Side-chain replacements in a minibinder against a clostridial PTS subunit IIA

The starting design was a 79-residue helical minibinder, modelled against a mostly helical face of the PTS lactose/cellobiose transporter subunit IIA from Clostridia. All structures and binding outcomes here were computed, not measured.

Target sequence: MEDMELICLQIISNAGEARSESMAALAAARNSRFDEAGEHLAAAGEKMKEAHHVHTRLITMDASGELDKIGLIMIHSEDIMMGAEITLALAREMVEMYKSRA

Starting binder: MTDEELEEILADMVFAAASSTRAFRAFVAELKKYLTDEQVREVKNEIIETWSNLNPDEPSMTQARKVAKFVVKLLKEGS

Computed backbone of the complex, before any changes:
Amino acid sequence: MEDMELICLQIISNAGEARSESMAALAAARNSRFDEAGEHLAAAGEKMKEAHHVHTRLITMDASGELDKIGLIMIHSEDIMMGAEITLALAREMVEMYKSRA
Amino acid sequence: MTDEELEEILADMVFAAASSTRAFRAFVAELKKYLTDEQVREVKNEIIETWSNLNPDEPSMTQARKVAKFVVKLLKEGS
Repeated sequence: MEDMELICLQIISNAGEARSESMAALAAARNSRFDEAGEHLAAAGEKMKEAHHVHTRLITMDASGELDKIGLIMIHSEDIMMGAEITLALAREMVEMYKSRA
Repeated sequence: MTDEELEEILADMVFAAASSTRAFRAFVAELKKYLTDEQVREVKNEIIETWSNLNPDEPSMTQARKVAKFVVKLLKEGS
């Protein structure tokens, strides 16, 4: 497995965990468990941070000439990362909305 | 175009560049039209360093705006 492909899989894994934690935060908030929701949002933030950290390795590899072509797995990993970031951003707002209705 | 309008456009470009290798390449190519090679390296390094250790409690767009302000400063130094 190429180093680039492993990096892409790490991005997908961390972004997937961030998305999962974001959805768990919403579930907790829907049931008025706001301390739990906050813990899930914090966990999602840490996974999102790790996804971005791993992703900078792709940027660094590209800047050093180690990437020839940008293939489908790289594009997909970046799409998944952006999807998770948007999901987390919305989850943070929705948790606040649940709090305001409690 | 005001500095604030330019900053907003650049912040969107920085955010995209930090999240997509294709956008990163395109952004660097655009910067090279206006900035010296050293200034381009400074922007590239700022993006890489910032996104390698983001604050997990803040939206990354906050950091994109900070980098955009840095790019505006560099653009004004080169004019």

In the binder's first helix, Phe15 and Ser19 rested on target Met82, and Ala18 made a backbone hydrogen bond to target His55. From the second, Thr21, Arg22, Phe24 and Arg25 covered the area around target Ile59, Asp62 and Ile70. The third helix ran past target His52, His53 and Thr56, the following loop set Pro56 near target Gly45, and Ser60 in the fourth helix hydrogen-bonded to target Glu85. This design was the first lead, and all replacements were in the binder.

Computed against the starting design, p.Leu54Tyr/p.Pro56Asp was strongly negative for binding. Leu54 had touched target His52, while Pro56 had lain against target Gly45, Glu46 and Lys49. The variant could not be placed reliably. Aspartate might have loosened the loop or repelled target Glu46, but neither replacement was tested alone.

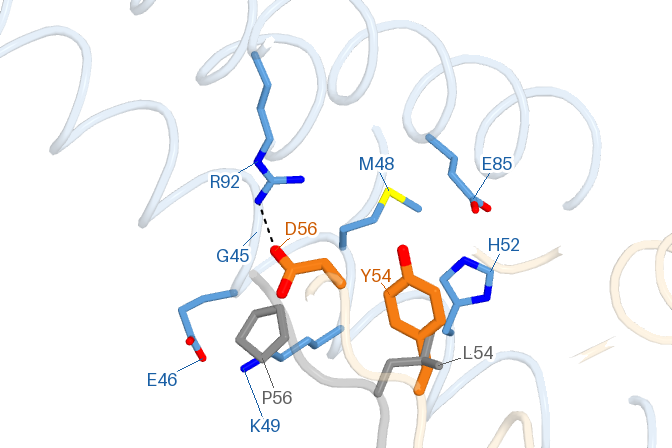
The p.Leu54Tyr/p.Pro56Asp sites near target Glu46, Lys49 and His52, with old side chains gray, new ones orange and target residues blue. The close-ups each come from a single predicted structure, whose polar contacts are dashed; the text counts only contacts that most of the models share.

The way I read the prediction, p.Arg25Asn was a loss for binding against the current lead. Arg25 had formed a salt bridge with target Asp62 and leaned on target Ile70. No dependable complex emerged, but a short, neutral asparagine presumably lacked the reach and charge for that job.

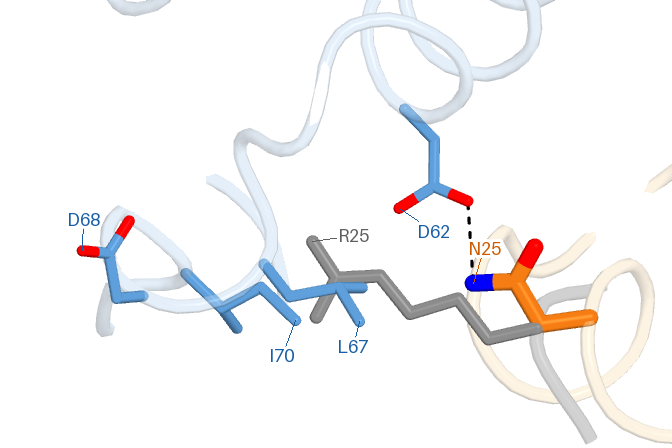
The p.Arg25Asn site with target Asp62, Leu67, Asp68 and Ile70.

Applied to the current lead, p.Ala18Ser/p.Ser52Asp was predicted to be detrimental to binding. Ala18 and Ser52 had made backbone hydrogen bonds to target His55 and His53, respectively, and Ser52 also touched target Thr56. The new arrangement was uncertain; burying extra polarity at either close approach may have been costly.

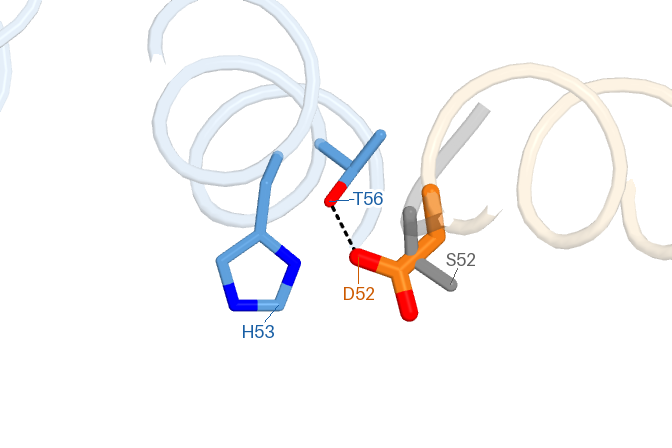
The p.Ser52Asp site with target His53 and Thr56.

The predicted affinity of p.Asn53Tyr/p.Pro56His came out far behind the current lead. Asn53 had hydrogen-bonded to target Lys49, and the Pro56 backbone to target Arg92. With no trustworthy placement, I could only suspect the loss of proline's rigidity, which this variant shared with the earlier loop variant.

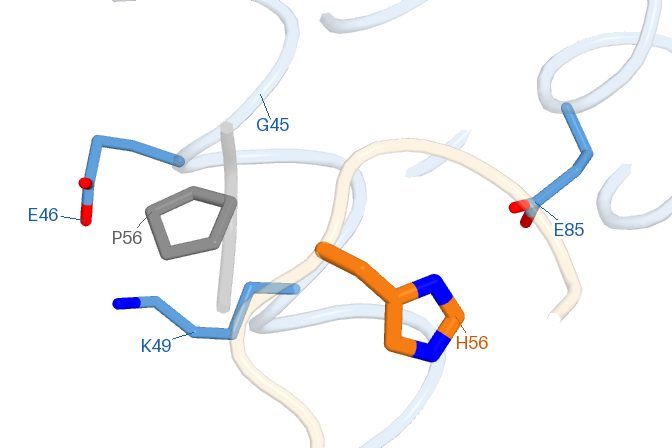
The p.Pro56His site with target Gly45, Glu46 and Lys49.

Following p.Ser19Tyr, modelled affinity decreased relative to the current lead. Ser19 had sat against target Met82. The much larger tyrosine may have been awkward to accommodate, although the complex was too uncertain to show how.

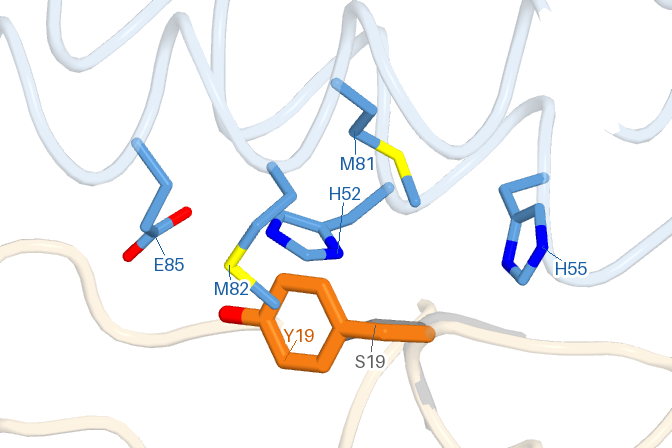
The p.Ser19Tyr site with target His52, Met82 and Glu85.

With p.Leu54Met, the binder underperformed the current lead in predicted binding. Leucine had rested on target His52, whereas methionine gave no convincing binding geometry. Hydrophobicity alone apparently did not suffice, perhaps because a flexible chain costs more to hold still.

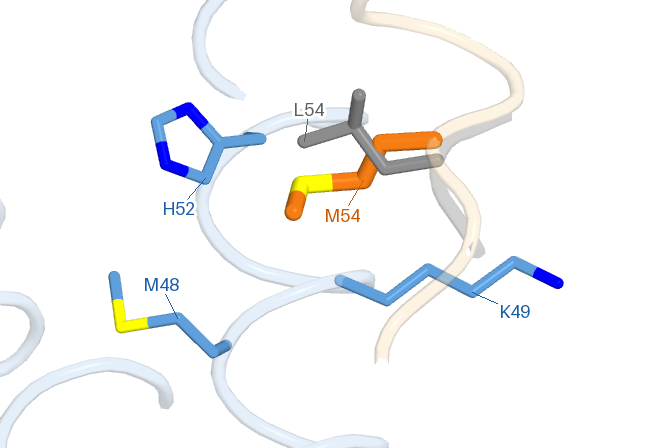
The p.Leu54Met site with target Met48, Lys49 and His52.

Computed against the current lead, p.Ser19His/p.Leu54Trp was positive for binding, and both replacements were carried forward. His19 kept serine's contact with target Met82, reached target His52 and hydrogen-bonded to target Glu85. Trp54 spread over target Met48, Lys49 and His52, where leucine had met only the histidine. A polar ring beside the carboxylate and a broad indole on the helix plausibly outweighed the losses, including binder Asn53's hydrogen bond to target Lys49. The credit could not be divided between them.

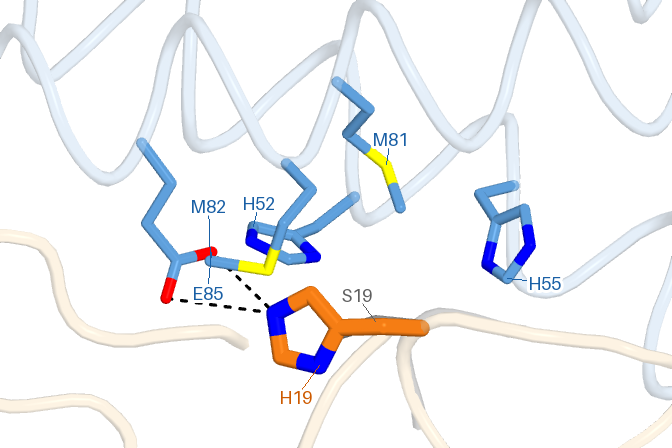
The p.Ser19His site with target His52, Met82 and Glu85.

As I saw it, p.Phe24Tyr/p.Ser60Thr was a predicted loss against the current lead. Tyr24 kept phenylalanine's contact with target Ile59 but lost target Ala63, while Thr60 retained the hydrogen bond to target Glu85 and added packing there. These small shifts did not clearly explain the result.

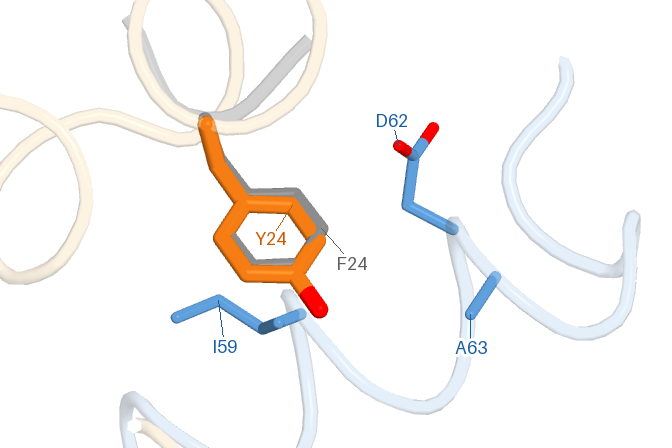
The p.Phe24Tyr site with target Ile59, Asp62 and Ala63.

Applied to the current lead, p.His19Tyr/p.Phe24Trp was expected to harm binding. Tyr19 preserved histidine's contacts, adding a hydrogen bond to target His52 and contact with target Met81. Trp24 traded target Ala63 for a hydrogen bond to target Asp62. The richer contacts did not account for the decline, though larger rings can carry strain or desolvation costs.

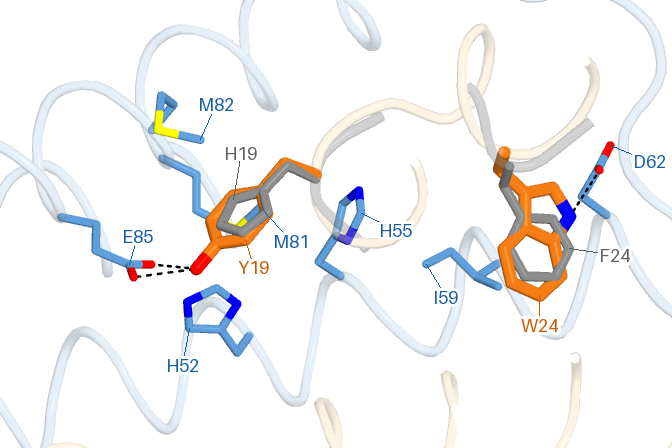
The p.His19Tyr/p.Phe24Trp sites with target His52, Ile59, Asp62 and Glu85.

The computed affinity of p.Ile48Gly/p.Ser60Asp fell far behind the current lead. Ile48 had covered target Ile59 and Thr60, and Ser60 had hydrogen-bonded to target Glu85. No reliable fit was found. Glycine removed a hydrophobic side chain and aspartate probably faced a like charge, so either could have been responsible.

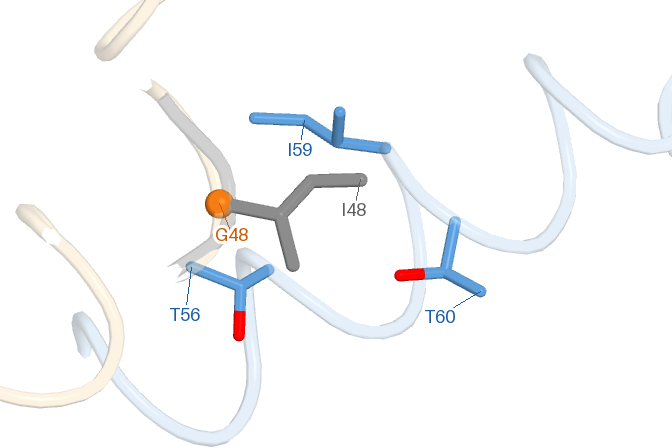
The p.Ile48Gly site with target Thr56, Ile59 and Thr60.

Following p.Thr21Ile, predicted affinity increased over the current lead, and the replacement was kept. Threonine had touched target Asp62, Ile70 and Met74 and hydrogen-bonded to target Glu78 through both side chain and backbone. Isoleucine gave up only the side-chain bond and additionally reached target Leu58, Ile59 and Leu67. Filling this largely hydrophobic pocket seemed worth more than the hydroxyl.

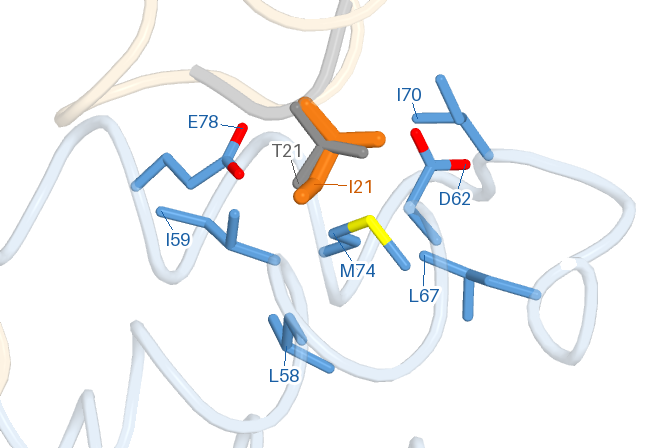
The p.Thr21Ile site with target Leu58, Ile59, Leu67, Ile70, Met74 and Glu78.

With p.Arg65Met, the binder performed about like the current lead in the predictions. Neither side chain engaged the target consistently from this fourth-helix position, which probably explained the indifference. Arginine stayed.

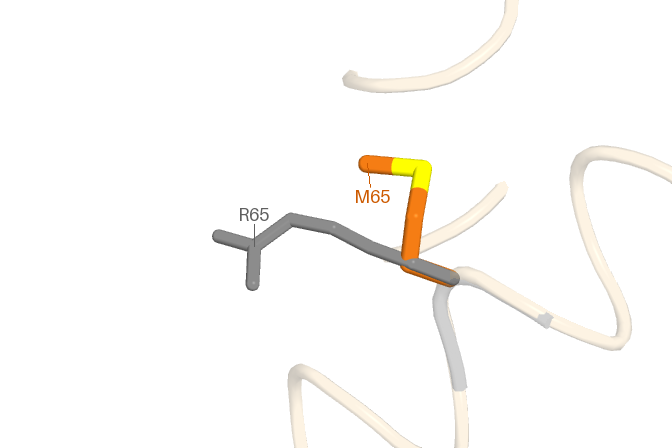
The p.Arg65Met site, with no target residue near enough to draw.

Computed against the current lead, p.Phe15Trp/p.Ala18Thr was strongly negative for binding. Trp15 still met target Met82, and Thr18 kept the backbone bond to target His55. Farther off, binder Ser52 lost its side-chain bond to target His53 and its contact with target Thr56. Added bulk may have shifted the binder, but the contacts hardly explained so large a drop.

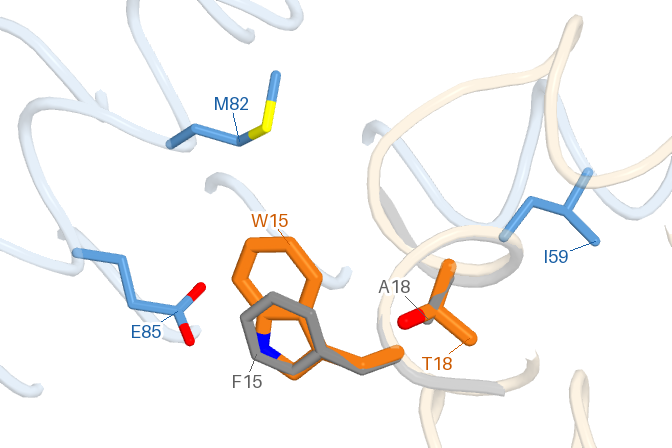
The p.Phe15Trp/p.Ala18Thr sites with target Ile59, Met82 and Glu85.

To my eye, p.Phe70Leu was a non-event for predicted binding beside the current lead. Binder position 70 had no lasting contact with the target before or after, and the replacement was not retained.

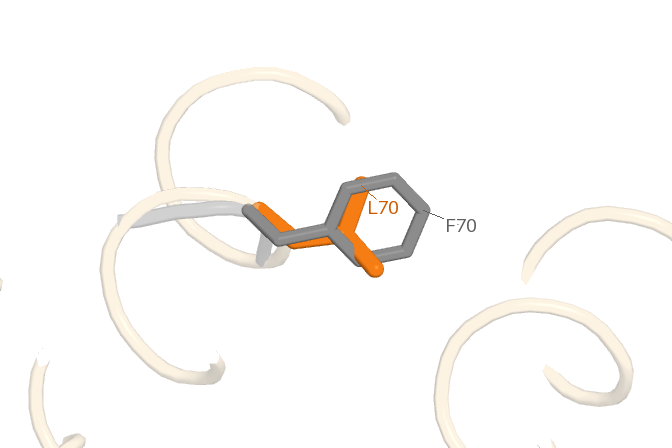
The p.Phe70Leu site, with no target residue within drawing range.

Applied to the current lead, p.Arg22Pro/p.Trp51Tyr was predicted to be roughly neutral and was not adopted. Pro22 kept target Ile70 but lost target Ile75, and Tyr51 met target His52 as tryptophan had. Binder Ser60 lost its hydrogen bond, while binder His19 and Pro56 picked up target Met81 and Lys49, respectively. These changes may have cancelled out.

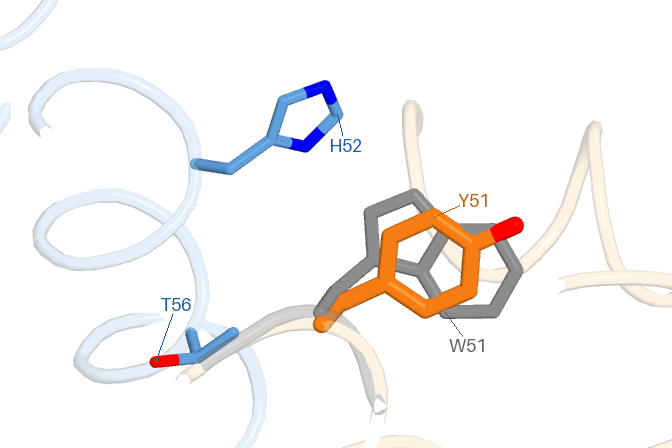
The p.Trp51Tyr site with target His52 and Thr56.

The modelled affinity of p.Trp51Phe/p.Ser52Gly came out ahead of the current lead, and both replacements were kept. Trp51 had rested on target His52, whereas Phe51 only grazed target His52, His53 and Thr56. Gly52 retained just the backbone bond to target His53, so serine's other contacts were apparently dispensable. Binder His19 and Pro56 again gained target Met81 and Lys49, and binder Phe24 lost target Ala63. Smaller residues may have let the helices settle together, but the contacts did not establish why the pair helped.

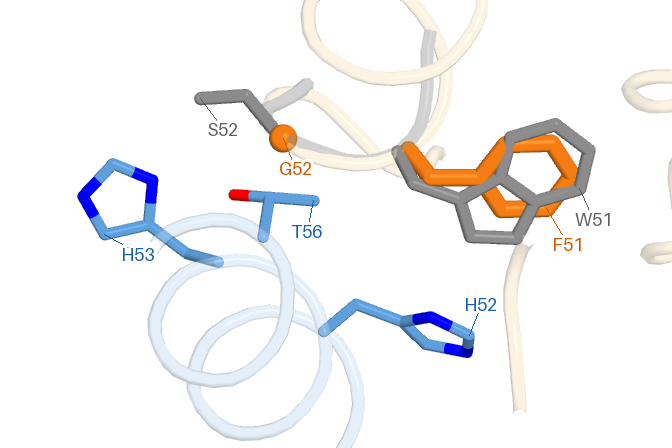
The p.Trp51Phe/p.Ser52Gly sites with target His52, His53 and Thr56.

The best design overall was therefore p.Ser19His/p.Thr21Ile/p.Trp51Phe/p.Ser52Gly/p.Leu54Trp. Its predicted binding was far better than the starting design's, and its interface was modelled with confidence.

Final binder: MTDEELEEILADMVFAAAHSIRAFRAFVAELKKYLTDEQVREVKNEIIETFGNWNPDEPSMTQARKVAKFVVKLLKEGS

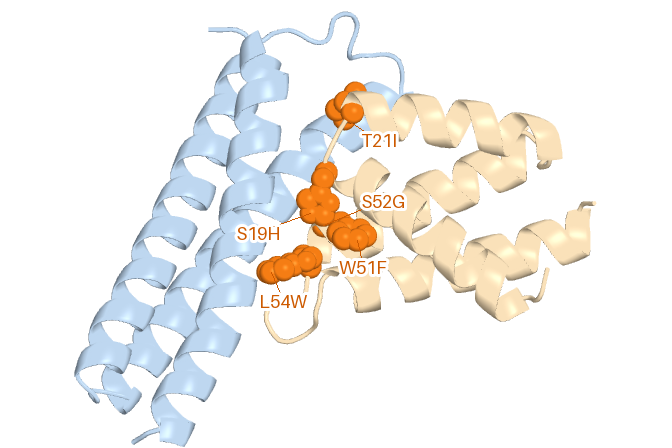
The whole final complex, with the target pale blue, the binder pale orange and side chains that differ from the start as orange spheres.

For this target, the predictions favored a branched hydrophobic residue at binder position 21, filling the pocket around target Leu58, Leu67 and Met74, and a long, positive side chain at 25 to pair with target Asp62. Both lessons rested on single replacements. Histidine at 19, facing target Glu85, was favored together with tryptophan at 54 across target Met48, Lys49 and His52. Phenylalanine at 51 and glycine at 52 were likewise favored only as a pair.

Binder Phe15, Ala18, Arg22, Phe24, Ile48, Pro56 and Ser60 completed the modelled interface, while the replacements at 65 and 70 mattered little. The predictions disfavored tyrosine at 19, asparagine at 25 and methionine at 54. On the weaker evidence of paired replacements, they also argued against enlarging binder residues 15, 18 or 24, stripping the side chain from 48, giving up proline at 56, or placing aspartate at 52, 56 or 60.